The target is an RNA methyltransferase, or possibly one domain of it, from a Candidatus Bathyarchaeota archaeon. The site is an exposed strand edge, flanked by a helix and loops that mix hydrophobic and charged side chains.

Target sequence: MREFNLIVTCPRGMEFDAVYNIKDLLSEVGDSEAEAWETDISGLILAKTRLDPIEAVRRIRDYVKANPDRVGVVKRIIPIQRYVQSRIEAIVDAVRELKDMIKENEKFRITIEKRHTQLGSREIIVEAAKLIDRKVDLENPDKIVLIEIVGPMTGISILKPSDIVNLEKEVSGAG

The starting design is a 68-residue minibinder: QLLEALLRAVLRERDLDPDKATVRAMRDDGDIVTVEVTQDDDPDYRVVAEFAVDDDGKVPGVIIEPEQ

Here is the predicted structure of the unmutated complex.
């Protein structure tokens, strides 16, 4: 599986169109050389941007708010900071590298979304949480430790809730 | 109180309308608390969330299937 730093969702069967859509959006916000490709997972494509992935997602959100008719088939765009094998040790090590992004007065929670895996997900959460000396808040975290298991590979990010973007929802209030 | 907080966490995670959400199942096996939620106006929509319970009884995170 090619290295990615964006996970992008779309309706099932629209993966080819989603590849074009995300590349166009990234070009509009400063990366005309982004790569995107289909996977064997329905409704999911992957992408690699030269931009910082969190910044890329923020720019795309702002762009589609100002240009709601430019939203196509892309639904969620998930920025990824670490790309590792879907193994507990590798995932926990990635969290160790990123944990300082959760500042001293911030609260966190861990969220695992998994696709096509039997990986022991409770153990991941429990072990990762041991590394993070911060308060937990399941409902109102300042930061989410996001673990996206995509078959043999896993993406990890530590994000503000607002960094997880659903474009369909961003433009539905625009009318 | 714990179960209500977990439900609210699921609602926020999926940006669900609390007025349209129905809890269909809730199971606690000590290590995992499982919450299943449906939407009243979309009978095919279902979210199953598994909250991990650590050895001290705290709940630091959730396992949830990706939105389709």
């Amino acid at each position: 599986m090619r290295e990615f730093n964006l996970i992008v969702t779309c309706p099932r069967g629209m993966e080819f169109d989603a590849v074009y859509n995300i590349k166009d959006l990234l070009s509009e916000v400063g990366d005309s050389e982004a790569e995107a490709w289909e996977t064997d997972i329905s409704g999911l494509i992957l992408a690699k941007t030269r931009l910082d992935p969190i910044e890329a997602v923020r720019r795309i959100r702002d762009y589609v708010k100002a240009n709601p008719d430019r939203v196509g088939v892309v639904k969620r765009i998930i920025p990824i900071q670490r790309y590792v094998q879907s193994r507990i040790e590798a995932i926990v090590d990635a969290v160790r590298e990123l944990k300082d992004m959760i500042k001293e007065n911030e609260k966190f929670r861990i969220t695992i979304e998994k696709r096509h895996t039997q990986l022991g997900s409770r153990e991941i959460i429990v072990e990762a949480a041991k590394l993070i000396d911060r308060k937990v808040d399941l409902e109102n975290p300042d930061k989410i430790v996001l673990i996206e298991i995509v078959g043999p590979m896993t993406g990890i990010s530590i994000l503000k809730p607002s960094d997880i973007v659903n474009l369909e929802k961003e433009v539905s209030g625009a009318g | 109180q714990l179960l209500e907080a977990l439900l609210r966490a699921v609602l926020r995670e999926r940006d669900l309308d609390p007025d349209k959400a129905t809890v269909r199942a809730m199971r606690d096996d000590g290590d995992i608390v499982t919450v299943e939620v449906t939407q009243d106006d979309d009978p095919d929509y279902r979210v199953v969330a598994e909250f991990a319970v650590d050895d001290d009884g705290k709940v630091p995170g959730v396992i949830i299937e990706p939105e389709q």

All structures and binding outcomes here come from computational prediction, not from measurement. Mutations are always in the binder, and target residues are identified as such.

The first candidate, with arginine in place of Ala5 and phenylalanine in place of Glu13, is predicted to improve binding. Both sit in the first helix. Arg5 adds a salt bridge to target Glu139. Glu13 pairs with target Arg109 but lies near the like charge of target Glu113, whereas the ring settles against target Thr111, Glu113, Ile144, Leu146 and Ile164. Covering this largely nonpolar patch probably helps, though the two mutations are not separated. This becomes the working design.

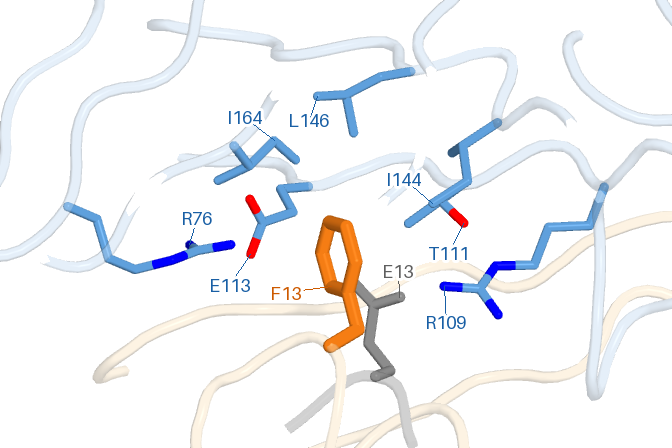
Phenylalanine (orange) in place of Glu13 (gray), with target residues including Arg109, Glu113, Ile144 and Leu146 in blue. The close-ups each come from a single predicted structure, whose polar contacts are dashed; the text goes by what most predictions agree on, which may be fewer bonds.

Leucine in place of Pro60 and valine in place of Ile64 are expected to reduce affinity. Pro60, in the loop before the fourth strand, makes a backbone hydrogen bond to target Ile110 and rests on target Ile125 and Ala129; leucine only grazes this surface. Val64 keeps the strand pairing, so the loop is the likelier cause.

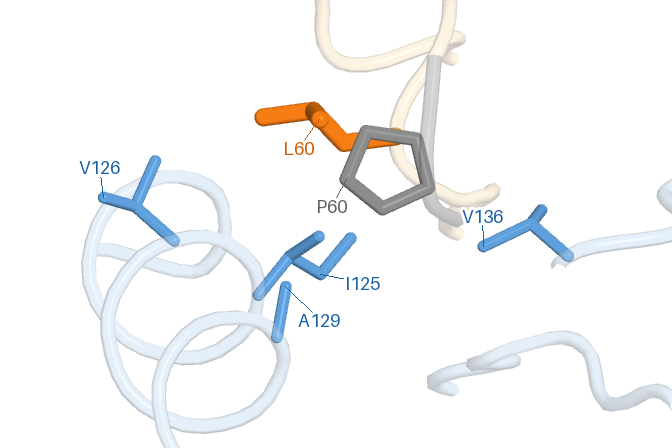
Leucine in place of Pro60, near target Ile125, Val126, Ala129 and Val136.

Alanine in place of Arg5, glutamate in place of Phe13 and valine in place of Pro66 are predicted to impair binding severely. The two reversions give up the new salt bridge and ring packing, while valine loses the loop's contact with target Glu113 and Arg115.

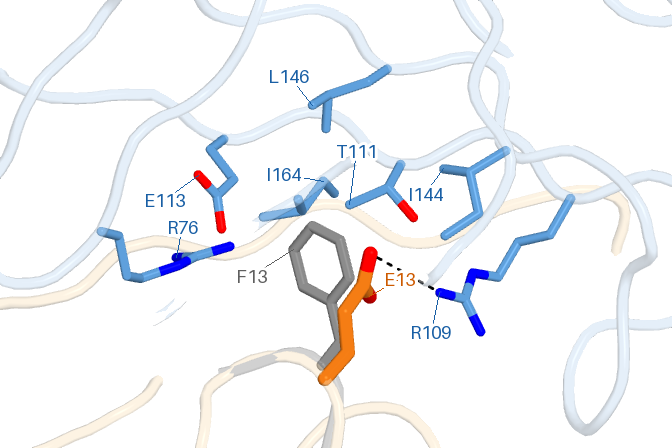
Glutamate in place of Phe13, among target Arg109, Glu113, Ile144 and Leu146.

With lysine in place of Phe13 and glutamate in place of Arg14, a large drop in affinity is expected. Lysine leaves the nonpolar patch uncovered, and reversing the charge at position 14 removes a salt bridge to target Glu113. Neighboring Asp15 also loses contacts with target Arg76, Asn166 and Lys169.

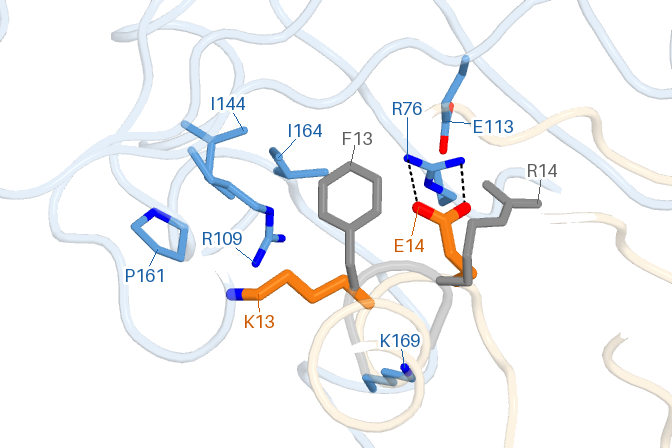
Lysine in place of Phe13 and glutamate in place of Arg14, near target Arg76, Glu113 and Lys169.

Threonine in place of Asp15 and alanine in place of Glu50 are predicted to impair binding. The loop aspartate pairs with target Arg76 and contacts target Asn166 and Lys169; uncharged threonine bonds to target Glu168 instead, and Phe13 loses some packing. Glu50, on the third strand, only brushes the target, so it probably matters less.

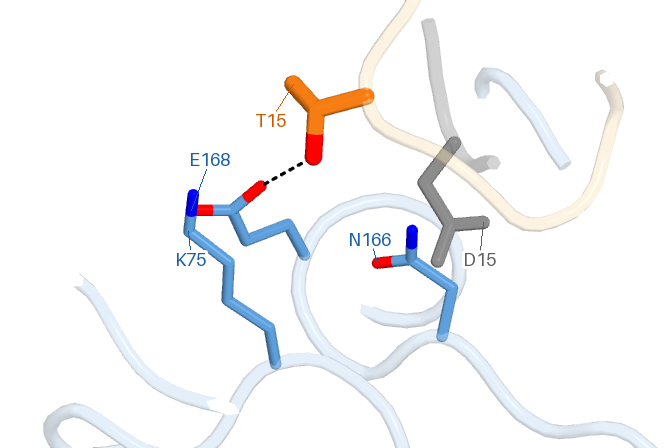
Threonine in place of Asp15, near target Lys75, Asn166 and Glu168, with the old binder overlaid on the new pose.

A candidate with tyrosine in place of Arg14, methionine in place of Val62 and valine in place of Ile64 is expected to enhance affinity. Arg14 pairs with target Glu113 but sits near the positive target Arg76. Tyrosine lies against both and hydrogen-bonds to the glutamate, plausibly keeping a polar link without the repulsion. Positions 62 and 64 retain their backbone bonds to the target strand. No single mutation can be credited, and all three enter the working design.

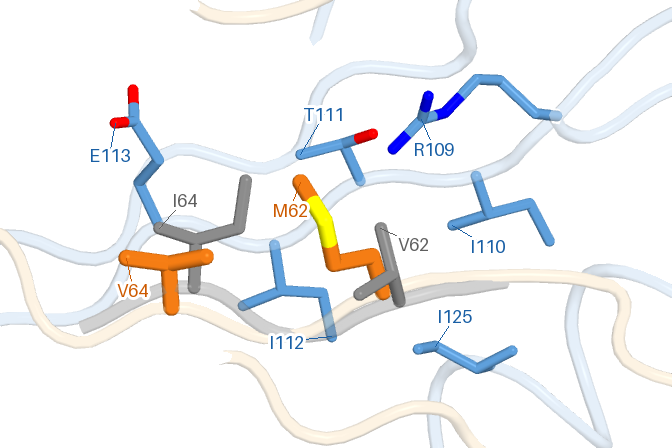
Methionine in place of Val62 and valine in place of Ile64, along target Arg109 to Glu113.

Valine in place of Ala52 and leucine in place of Pro60 leave predicted binding about the same. Val52, on the third strand, meets target Arg122 and Ile125 as alanine does. Leucine loses the backbone bond but finds packing against target Val126 and Ala129, which may compensate. Neither is carried forward.

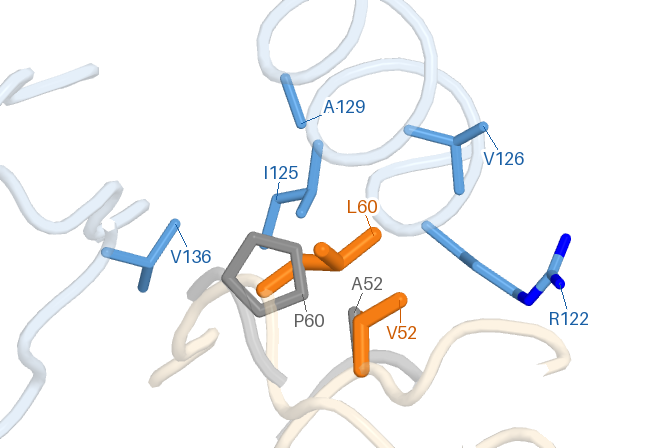
Valine in place of Ala52 and leucine in place of Pro60, beside target Arg122, Ile125, Val126 and Ala129.

Asparagine in place of Gln1, glutamate in place of Asp41 and valine in place of Ala52 are expected to reduce affinity. The first two are loop positions with no stable target contact, and Val52 keeps the same partners, so local contacts do not explain the result. Elsewhere, Asp31 loses its packing and backbone bond with target Arg122.

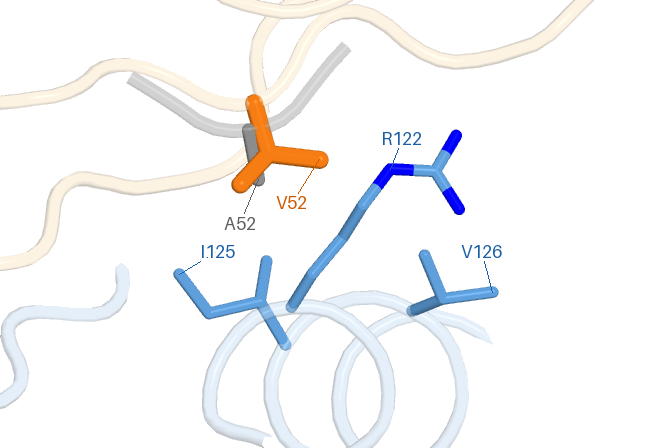
Valine in place of Ala52, beside target Arg122, Ile125 and Val126.

Glutamate in place of Arg12, together with leucine in place of Pro60, is predicted to impair binding. The helix loses a hydrogen bond to target Asn140 and brings an acid near target Glu139. Leucine sits loosely here, without proline's backbone bond, so either mutation could be responsible.

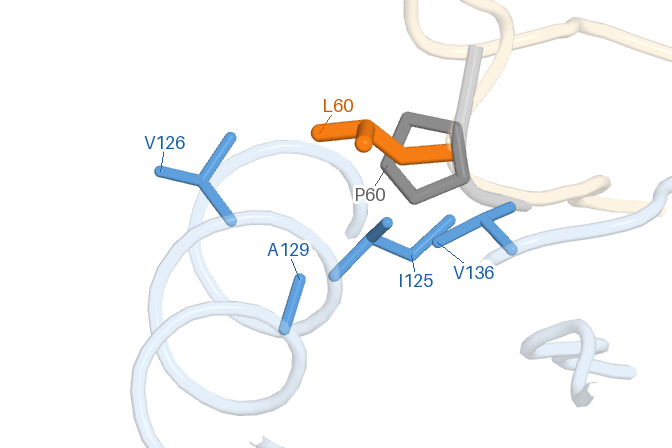
Leucine in place of Pro60, with target Ile125, Val126, Ala129 and Val136.

For valine in place of Ala9, leucine in place of Pro60 and asparagine in place of Gln68, expected affinity is essentially unchanged. Val9 contacts target Arg109, Leu138 and Glu139, and the terminal asparagine reaches target Gly43. Leucine keeps both the backbone bond and the packing this time. Losses elsewhere, including Arg8's packing against target Glu139, may offset the additions. The working design stays as it is.

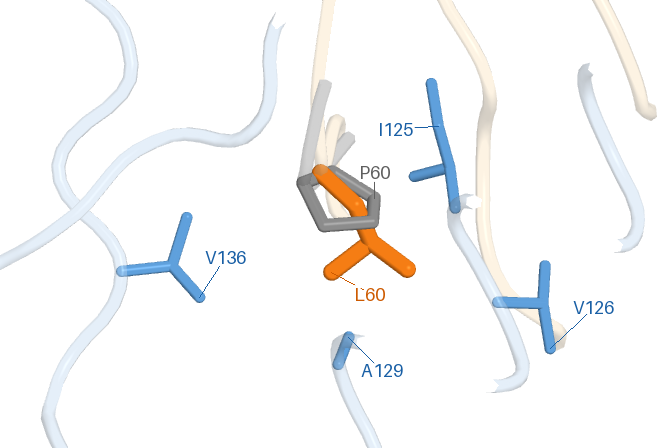
Leucine in place of Pro60, shown beside target Ile125, Val126 and Ala129.

Histidine in place of Phe13, tyrosine in place of Asp31 and tryptophan in place of Phe51 are predicted to impair binding greatly. The more polar histidine makes a backbone bond to target Arg76 but lacks phenylalanine's packing. Tyrosine forfeits the loop's salt bridge to target Arg122. Trp51 still meets target Leu138, making the other two likelier causes.

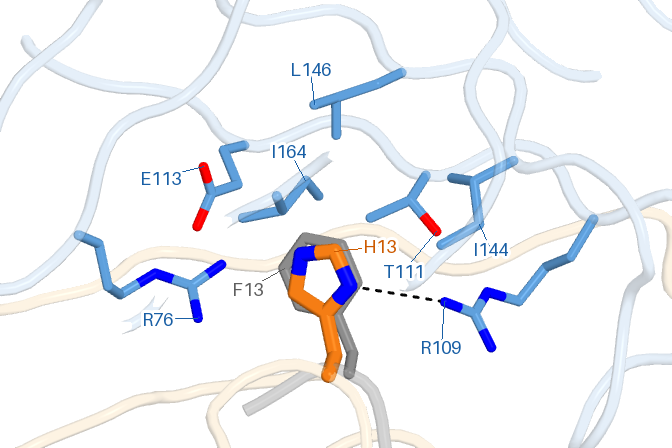
Histidine in place of Phe13, among target Arg76, Ile144, Leu146 and Ile164.

Lysine in place of Arg8 and aspartate in place of Tyr14 are expected to reduce affinity sharply. Lysine still touches target Glu139, but the salt bridges from positions 8 and 5 both disappear. Aspartate trades the ring's contacts with target Arg76 and Glu113 for a backbone bond to target Lys169, and its charge may be unwelcome near that glutamate.

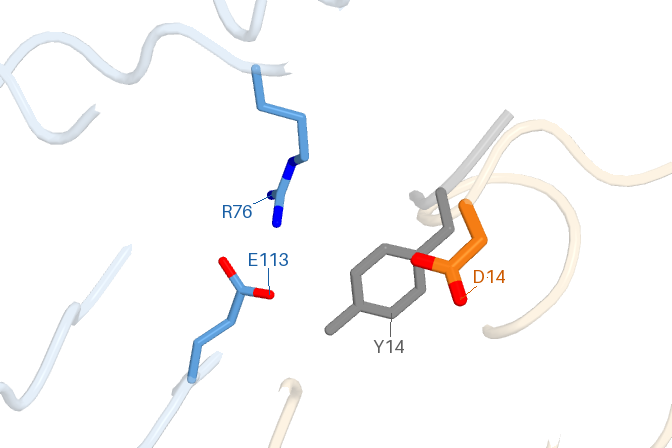
Aspartate in place of Tyr14, near target Arg76 and Glu113.

With histidine in place of Phe51, isoleucine in place of Val53 and proline in place of Glu65, predicted binding is far weaker. The original residues contact target Leu138, Arg122 and Lys114, respectively. This candidate cannot be placed reliably on the target, so its contacts offer no explanation. A more polar ring, or a proline just past the pairing strand, could be at fault.

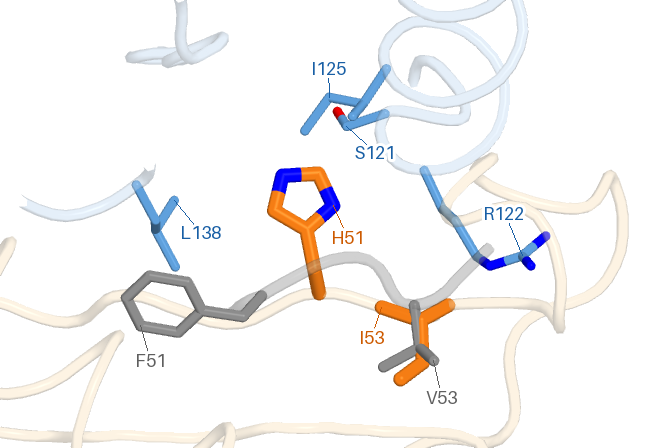
Histidine in place of Phe51 and isoleucine in place of Val53, overlaid on the earlier pose near target Arg122, Ile125 and Leu138.

Histidine in place of Arg12, tyrosine in place of Asp31 and glutamate in place of Asp55 are predicted to impair binding. His12 exchanges target Asn140 for target Arg109, Pro141 and Pro161. Neither new loop residue holds a target contact, and losing Asp31's grip on target Arg122 may outweigh what histidine adds.

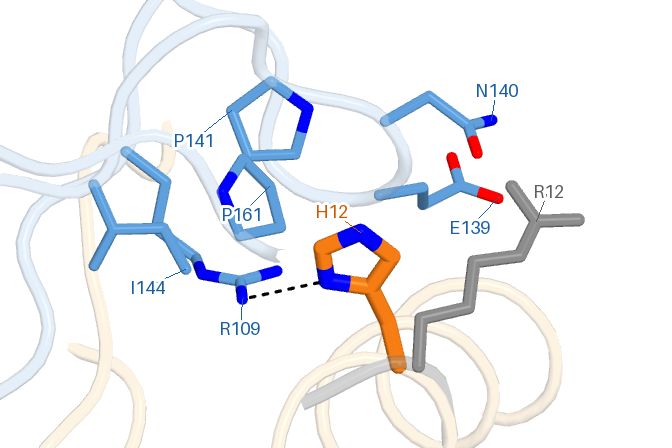
Histidine in place of Arg12, near target Arg109, Asn140, Pro141 and Pro161.

A candidate carrying tyrosine in place of Arg5, arginine in place of Ala9 and serine in place of Pro66 is expected to reduce affinity greatly. Arg9 and Arg12 take over the salt bridges to target Glu139 from positions 5 and 8, so charge pairing alone seems insufficient. Alanine's contacts with target Arg109 and Leu138 are lost, as are proline's with target Glu113 and Arg115.

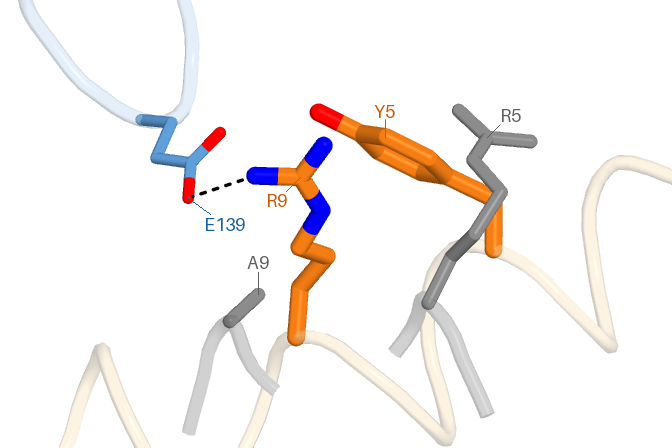
Tyrosine in place of Arg5 and arginine in place of Ala9, near target Glu139, with the old binder overlaid on the new pose.

Isoleucine in place of Arg5, lysine in place of Leu6 and serine in place of Pro60 are predicted to impair binding severely. Isoleucine cannot form a salt bridge with target Glu139, and Lys6 finds no lasting partner. Serine keeps the backbone bond to target Ile110 but lacks proline's nonpolar packing. Phe51 also comes away from target Leu138.

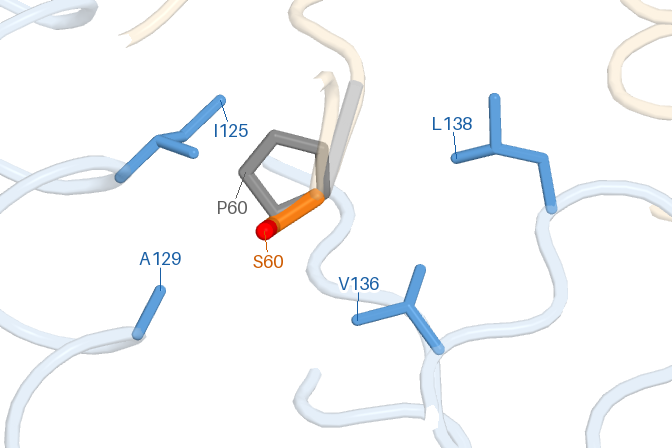
Serine in place of Pro60, near target Ile125, Ala129, Val136 and Leu138.

Glycine in place of Asp15 and leucine in place of Val53 are expected to reduce affinity. Glycine preserves the backbone bond to target Lys169 but has no side chain to rest against it. Both Leu53 and Asp31 lose their hold on target Arg122, suggesting a disturbance that reaches both loops.

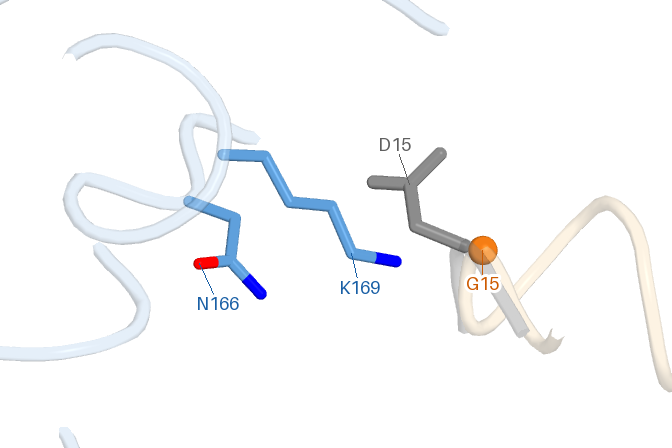
Glycine in place of Asp15, near target Asn166 and Lys169.

The best design overall is the sixth candidate, which differs from the start by Arg5, Phe13, Tyr14, Met62 and Val64. It is predicted to bind far better than the starting design, and its interface is modelled with confidence.

Final sequence: QLLERLLRAVLRFYDLDPDKATVRAMRDDGDIVTVEVTQDDDPDYRVVAEFAVDDDGKVPGMIVEPEQ

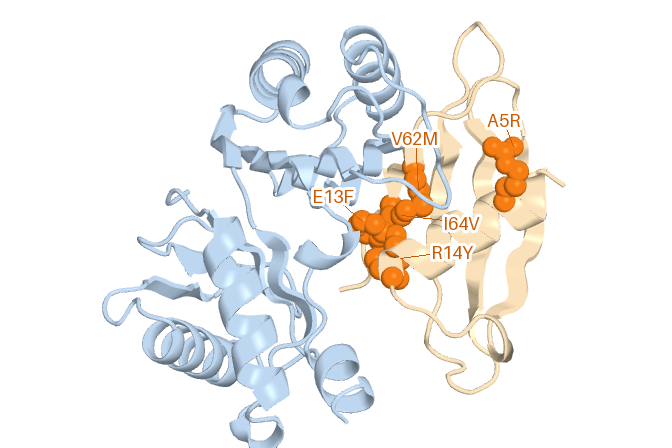
The final complex, with the target in pale blue, the binder in pale orange and the side chains that differ from the start as orange spheres.

The predictions favor a binder that pairs its backbone at positions 60, 62 and 64 with target Ile110, Ile112 and Lys114, and presents two aromatic rings from its helix: phenylalanine at 13 for the nonpolar patch, and tyrosine at 14 against target Arg76 and Glu113. Around these, they favor arginines at 5 and 8 for target Glu139, aspartate at 31 for target Arg122, and aspartate at 15 near target Lys169. Nonpolar contact comes from Phe51, Ile63, prolines at 60 and 66, and small side chains at 9 and 52. Leucine at 60 appears tolerated only when it stays packed.

The predictions disfavor charged or polar residues at 13, acids at 14, and changes that release target Arg122 or strip away the proline packing. Because every candidate combines mutations, each preference for a single position remains an inference.